A binding site that mixes greasy and charged side chains poses two problems at once: its nonpolar surface must be matched in shape, and its charges cannot be stripped of water without cost. The target here, a membrane lipoprotein from unclassified Caudoviricetes (or possibly one domain of it), presents such a site, mostly on helices. The binder is a nanobody, numbered sequentially rather than by an antibody scheme.

Target sequence: MKTKLLLIAALLSSPTVQADKFTLDSEVCEYYGTLTLLTLEYKKRGLPFDGLMKYMTADNVNVAGYEIYVVAASAYNTNSVYLNGVEIAIDEDVERNVVNHCMIGRTAE

Starting nanobody: QVQLAESGGGLVQPGGSLRLSCSASGGSLSYYNMGWYRQAPGKQRELVASISGSSSGDTNYADSVKGRFTISRDNVEKRVYLEMNNLKPEDTAVYYCNAELFGLEYWGQGTQVTVSS

Predicted starting complex, target first:
């Protein structure tokens, strides 16, 4: 493959031409980490989960709605986050752990 | 928790320039809707500029600052900037950084901008 665009992306693994799979996966996984923290803040403040659900239909994110619901509902209603069938304990490192587990699962695809 | 702190305010003459910076800690800024607001004495806090957390990064400006102010963000450094050019006395206010996602808002403590001869 010899186009200038494809050669740069393939040879350098550079995001300057087109987002690669790692960049796209990082964006999705960072979103799940952020969602976890915001859900825990809702829980801490006693805000109703249904209020959070109104924002789950926004088009400003690139993730599946069911997975978003499972992450938020598990964080709100239990002591664990469930992401792609993996249970992640809620502790002081939960954001990082959610991102890391998300990346591990997506790298294997 | 996202925690915000503004800097870069000060005293400047009319026609001058300032660059405000808002730093964040306690989480990623990715996907947050970010904004700069200002409040002059005796007035309500008003939106100055905003930048969407969506991938498009759409910006919006108050009519009074269009063409003079530019909002930008750096998610790697966890910063949001407000570049202010051609400053006027009516720009004098306390400027606040704001982050919003899913109905939760976070505010900085504010930085004073004073435009006077």
């Amino acid at each position: 493959m010899k186009t200038k665009l494809l050669l740069i992306a393939a040879l350098l693994s550079s995001p300057t031409v087109q987002a690669d799979k790692f960049t796209l996966d990082s964006e999705v996984c960072e979103y799940y980490g952020t969602l976890t923290l915001l859900t825990l803040e809702y829980k801490k403040r006693g805000l109703p989960f249904d209020g959070l659900m109104k924002y789950m239909t926004a088009d400003n994110v690139n993730v599946a709605g069911y997975e978003i619901y499972v992450v938020a509902a598990s964080a709100y209603n239990t002591n664990s986050v469930y992401l792609n069938g993996v249970e992640i304990a809620i502790d002081e490192d939960v954001e990082r752990n959610v991102v890391n587990h998300c990346m591990i699962g997506r790298t294997a695809e | 928790q996202v925690q915000l702190a503004e800097s870069g305010g000060g005293l400047v003459q009319p026609g001058g320039s300032l660059r405000l910076s808002c730093s964040a800690s306690g989480g990623s800024l990715s996907y947050y809707n970010m904004g700069w607001y200002r409040q002059a004495p005796g007035k309500q806090r008003e939106l100055v500029a905003s930048i969407s957390g969506s991938s498009s990064g759409d910006t919006n400006y108050a009519d009074s600052v269009k063409g003079r102010f530019t909002i930008s963000r750096d998610n790697v450094e966890k910063r949001v900037y407000l570049e202010m050019n051609n400053l006027k006395p009516e720009d004098t206010a306390v400027y606040y950084c704001n982050a919003e996602l899913f109905g939760l808002e976070y505010w900085g403590q504010g930085t004073q901008v004073t435009v006077s001869s």

Every structure and every effect on binding reported here comes from computation, not experiment. In the starting model, the nanobody's CDR3 residues L101, F102 and L104 supply most of the packing, its CDR1 residue Y31 hydrogen-bonds to the backbone of target E27, and its framework residue Q1 bonds to target E41. Each design mutates one nanobody residue in the best design so far.

## Design 1: F102V

The predicted affinity conferred by F102V trails that of the starting design. In CDR3, F102 packs against target Y31, L38, L52 and Y55, while its backbone hydrogen-bonds to target Y42. The valine variant has no reliable pose, perhaps because a short, branched side chain cannot span this hydrophobic patch.

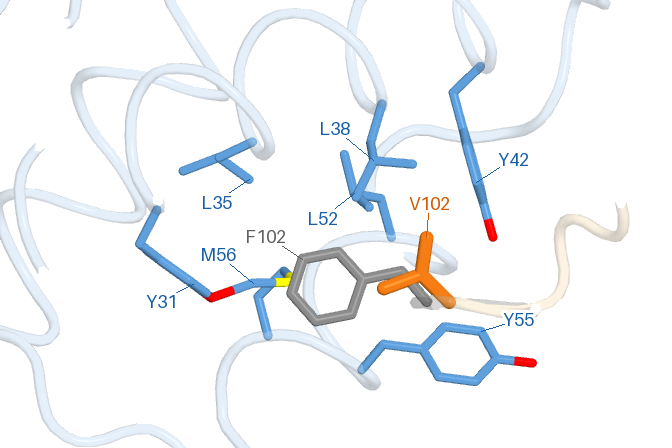
F102V beside target L38, Y42, L52 and Y55, with the old side chain gray, the new one orange and target residues blue. These views use one predicted model apiece and draw its polar contacts as dashes; the text goes by what most predictions agree on, which may be fewer bonds.

## Design 2: L101K

According to the structural model, L101K increases binding. Leucine at this CDR3 position packs against target L38. Lysine keeps that contact and adds a salt bridge to target D59, its hydrocarbon stem apparently standing in for leucine while its amine reaches the acid. Nanobody Y32 also gains packing with target L38, and F102 with target D59. The mutation is carried forward.

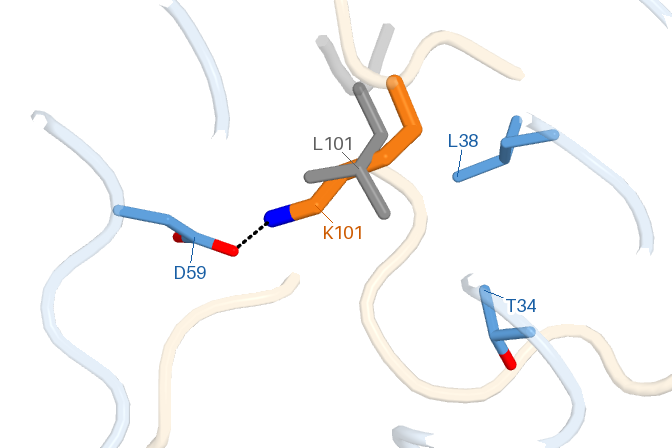
L101K with target T34, L38 and D59.

## Design 3: Y32H

As a variant of the best design so far, Y32H is predicted to be a weaker binder. The CDR1 tyrosine rests on target T34 and L38, whereas histidine only grazes them. A smaller, more polar ring probably covers this surface less well.

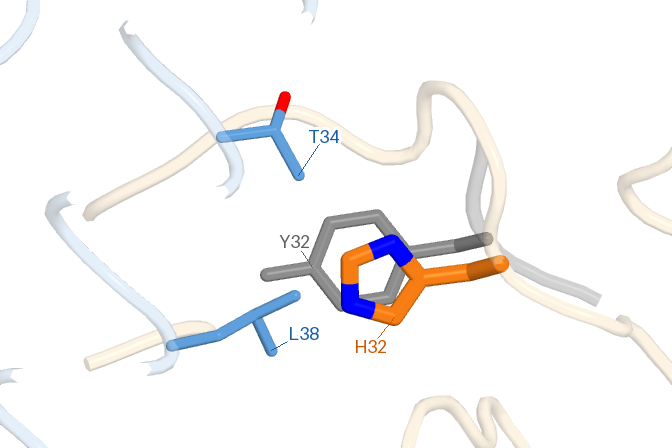
Y32H with target T34 and L38.

## Design 4: Y106D

Variant Y106D brings a large predicted loss of affinity. Y106, in CDR3, makes only marginal contact with target L38 and E41, yet with aspartate the complex cannot be modelled confidently. Repulsion from target E41 may contribute, as may the loss of the ring.

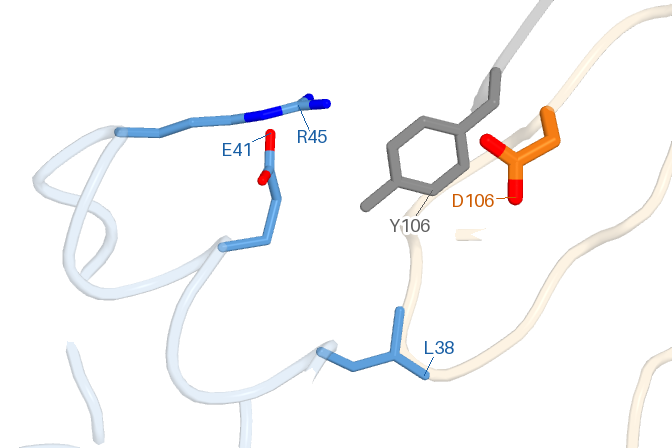
Y106D with target L38, E41 and R45.

## Design 5: F102G

The computed affinity with F102G falls far below that of the best design so far. The phenylalanine now lies against target L38, L52, Y55, M56 and D59, and glycine yields no dependable pose. Removing the side chain presumably leaves the patch unfilled and loosens the loop.

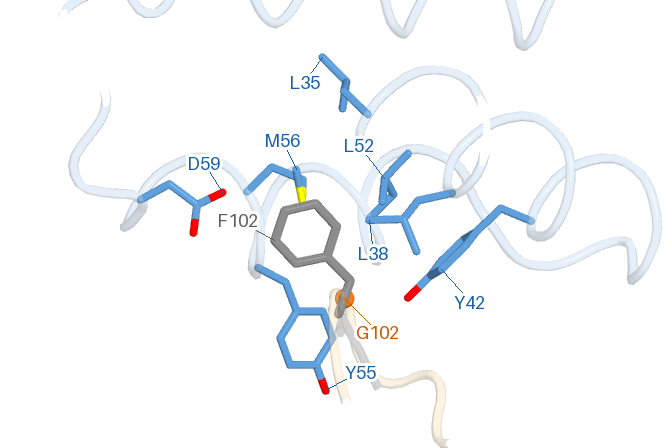
F102G with target L38, L52, Y55, M56 and D59.

## Design 6: L104Y

In the model, L104Y sharply decreases binding. This CDR3 leucine nestles among target L38, E41, Y42 and R45. The tyrosine variant cannot be placed with confidence, which suggests that a long, rigid ring is too bulky for the space.

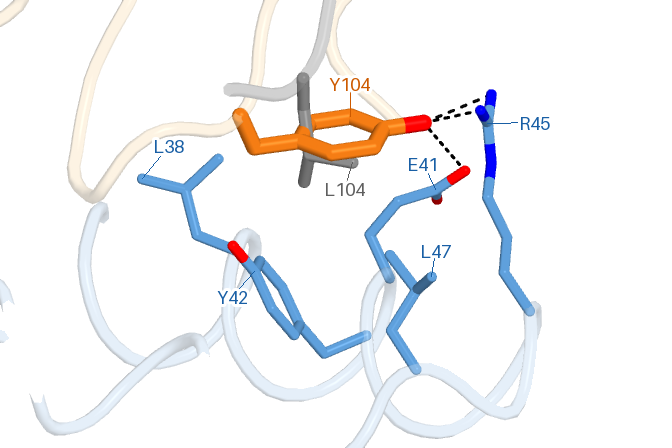
L104Y with target L38, E41, Y42 and R45.

## Design 7: L104V

L104V is predicted to bind about as well as the best design so far. Valine retains the packing on target L38, E41 and Y42 but no longer reaches R45. That contact seems dispensable, and the position appears to tolerate shrinking better than enlargement. Leucine is retained.

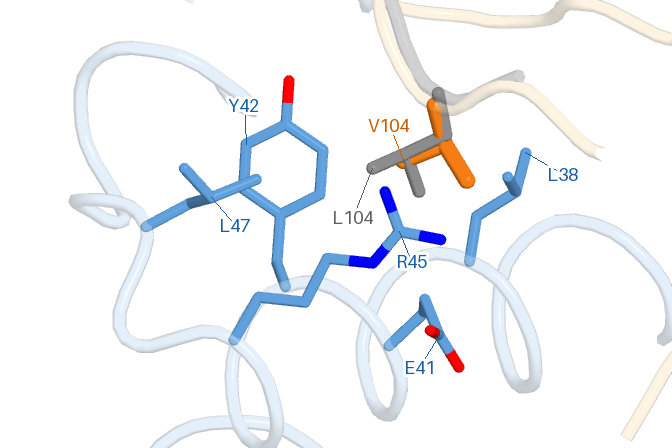
L104V with target L38, E41, Y42 and R45.

## Design 8: Y106E

For Y106E, the predicted result is a large loss of affinity. Replacing the tyrosine's light contact with target L38 and E41 again leaves no trustworthy pose. Glutamate's extra length offers no rescue over aspartate, consistent with a poor setting for negative charge, a need for the ring, or both.

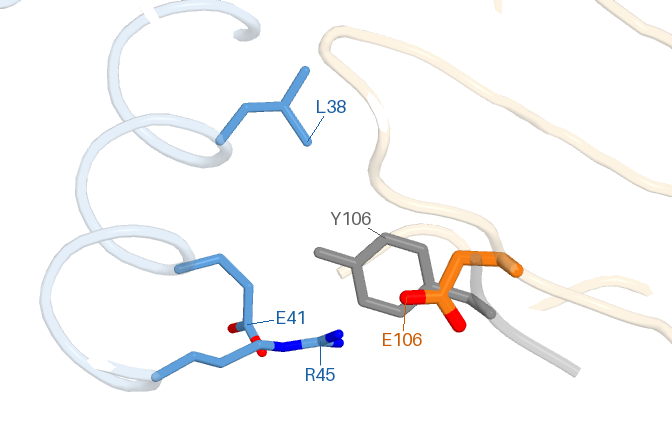
Y106E with target L38, E41 and R45.

## Design 9: Y106H

The affinity expected from Y106H is lower than that of the best design so far. Where tyrosine brushes target L38 and E41, histidine holds no consistent contact, and nanobody L104 loses its packing on target L38. The penalty is milder than for the acids, but shows that negative charge cannot be the whole explanation. Tyrosine may help hold CDR3 in shape.

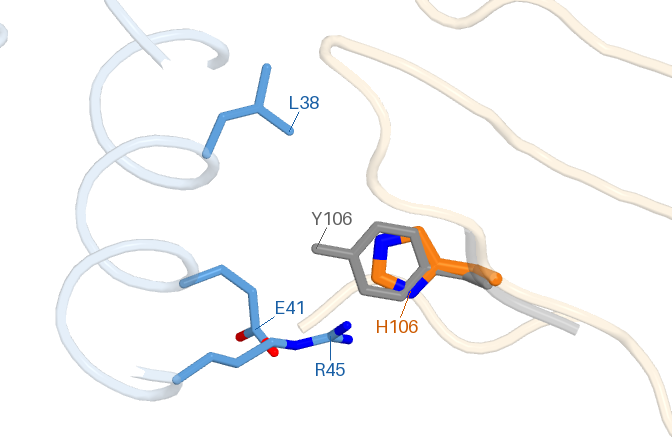
Y106H with target L38, E41 and R45.

## Design 10: S28T

The model indicates that S28T leaves binding essentially unaffected. The CDR1 serine skims target T34 and E95, and threonine skims these and E30. The added methyl group seems to find nothing substantial to pack against, and serine stays.

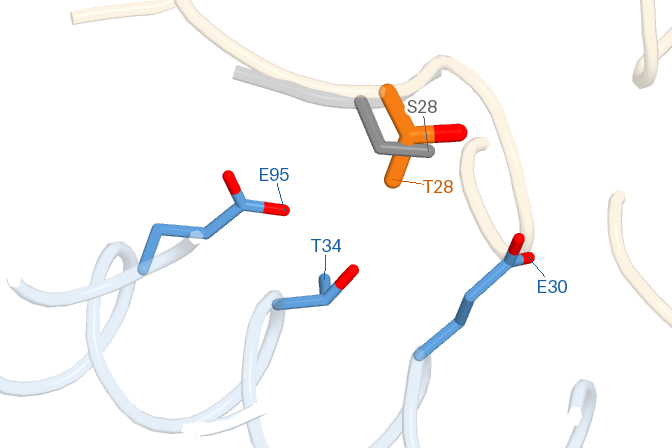
S28T with target E30, T34 and E95.

## Design 11: G103Y

G103Y is predicted to make a much weaker binder. The CDR3 glycine only just meets target Y55, and the tyrosine variant has no convincing pose. So slight a contact does not explain the loss; the loop may need glycine's backbone freedom, or may lack room for a ring.

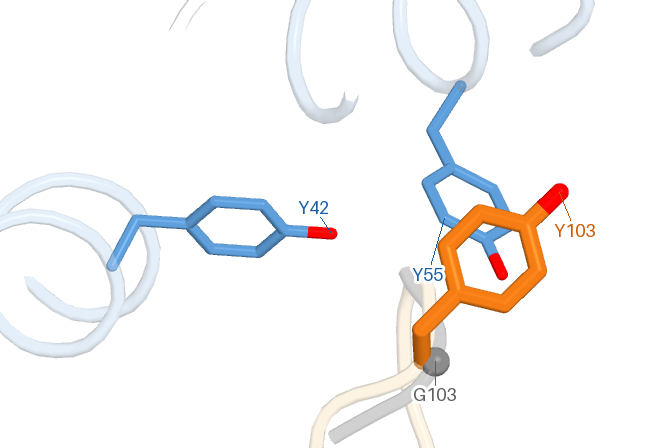
G103Y laid onto the earlier design's pose, with target Y42 and Y55.

## Design 12: F102V

Variant F102V, this time alongside K101, shows a large predicted affinity loss. The ring's packing on target L38, L52, Y55, M56 and D59 gives way to an uncertain pose. The neighboring lysine evidently cannot compensate, and hydrophobicity without sufficient size appears inadequate here.

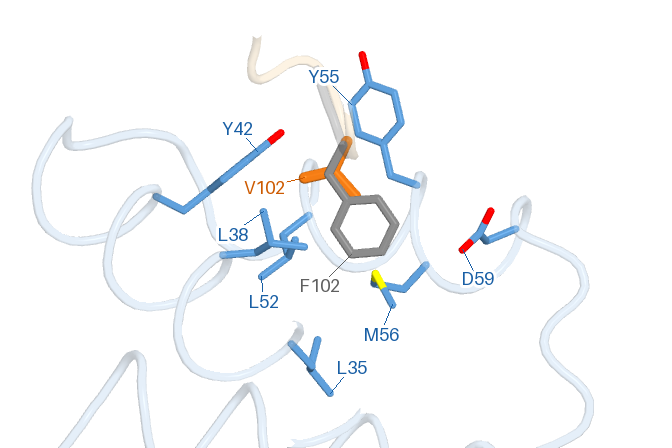
F102V with target L38, L52, Y55, M56 and D59.

## Design 13: K101A

The modelled affinity of K101A lies far behind that of the best design so far. Alanine loses the salt bridge to target D59 and scarcely reaches target L38. Nanobody F102 gains target L35 but loses M56 and D59, while nanobody L104 slips off target L38. Lysine thus seems both to bind directly and to position its neighbors.

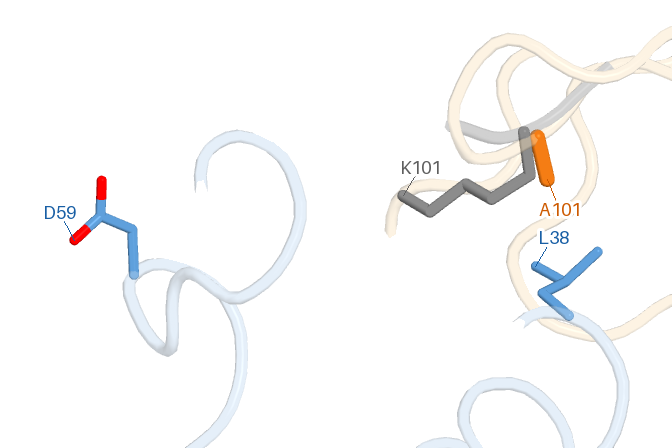
K101A with target L38 and D59.

## Design 14: S30R

According to the model, S30R greatly increases binding. Serine at this CDR1 position hydrogen-bonds to target E30. Arginine instead forms salt bridges with target E27 and E30 and packs against E27. Its length and broad, positive guanidinium group plausibly suit acids lying about a helical turn apart. R30 joins K101 in the best design so far.

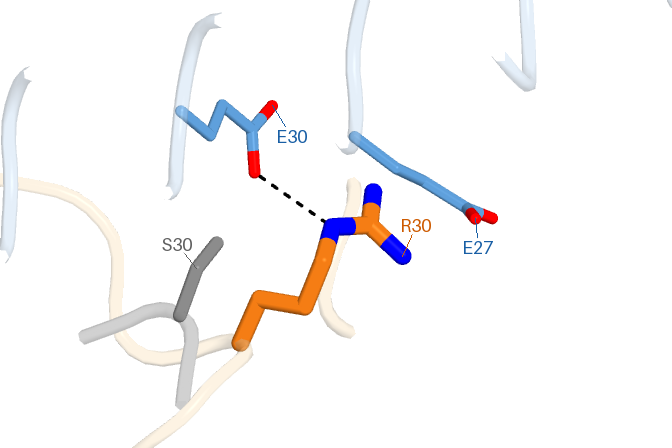
S30R with target E27 and E30.

## Design 15: F102N

As a variant of this new best design, F102N is expected to bind far more weakly. Asparagine gives no credible pose in place of the ring's contacts with target L38, L52, Y55, M56 and D59. Like valine and glycine, it is probably too small, and its amide is poorly suited to a mostly nonpolar patch.

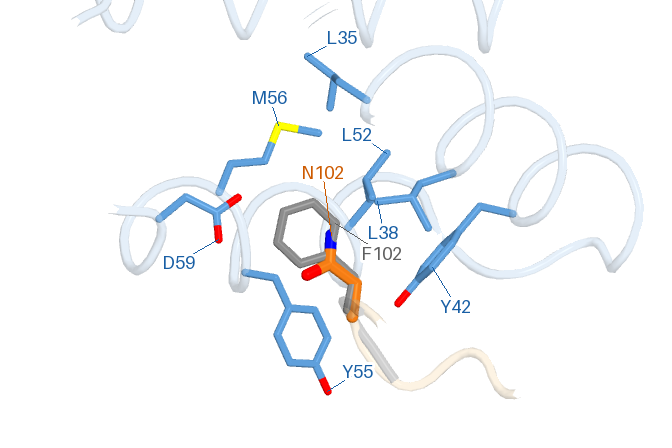
F102N with target L38, L52, Y55, M56 and D59.

## Design 16: G27S

Variant G27S brings a predicted gain in affinity. The CDR1 glycine hardly contacts target L37 and E95, whereas serine hydrogen-bonds to E95, and the backbone of nanobody S28 now does so too. A small hydroxyl side chain seems to secure this part of the loop against the acid. The mutation is kept.

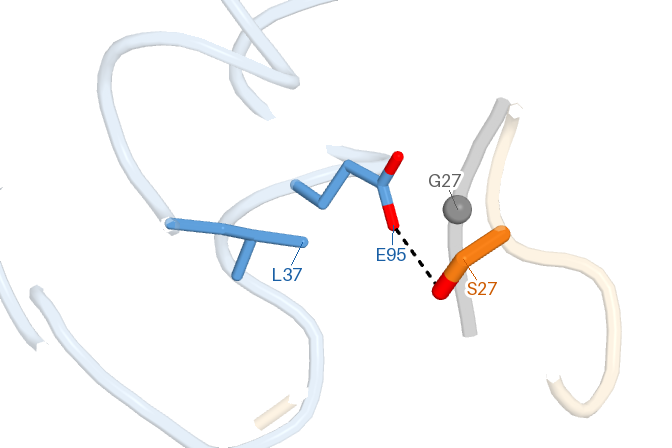
G27S with target L37 and E95.

## What the target asks of a binder

The best design overall combines L101K, S30R and G27S. Its interface is modelled with confidence, and its predicted binding far exceeds that of the starting nanobody.

Final nanobody: QVQLAESGGGLVQPGGSLRLSCSASGSSLRYYNMGWYRQAPGKQRELVASISGSSSGDTNYADSVKGRFTISRDNVEKRVYLEMNNLKPEDTAVYYCNAEKFGLEYWGQGTQVTVSS

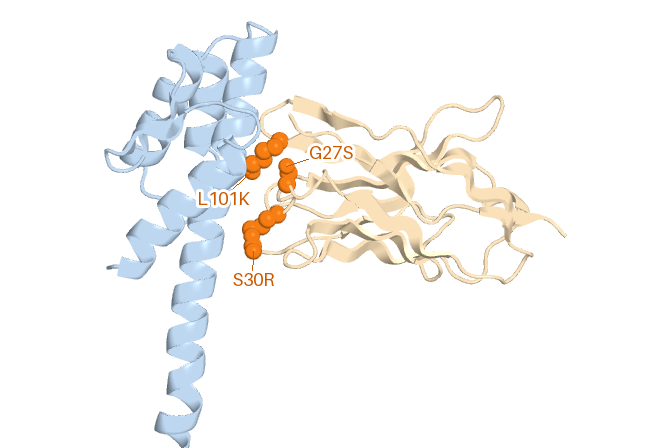
The final complex, with the target pale blue, the nanobody pale orange and side chains that differ from the start as orange spheres.

The predictions favor a hydrophobic center flanked by partners for the target's acids. At the center, nanobody position 102 calls for a large nonpolar ring against target L38, L52, Y55 and M56, position 104 for an aliphatic side chain such as leucine or valine, and position 32 for tyrosine over target T34 and L38. Around it, long cations are favored at 101, facing target D59, and at 30, facing target E27 and E30, with serine at 27 bonding to target E95. Nanobody Q1 and Y31 also contact the target in the final model, but remain untested.

The same predictions argue against small or polar residues at 102, alanine at 101, histidine at 32, and tyrosine at 103 or 104. They also favor keeping Y106 over an acid or histidine: like G103, it makes little contact with the target yet appears costly to replace.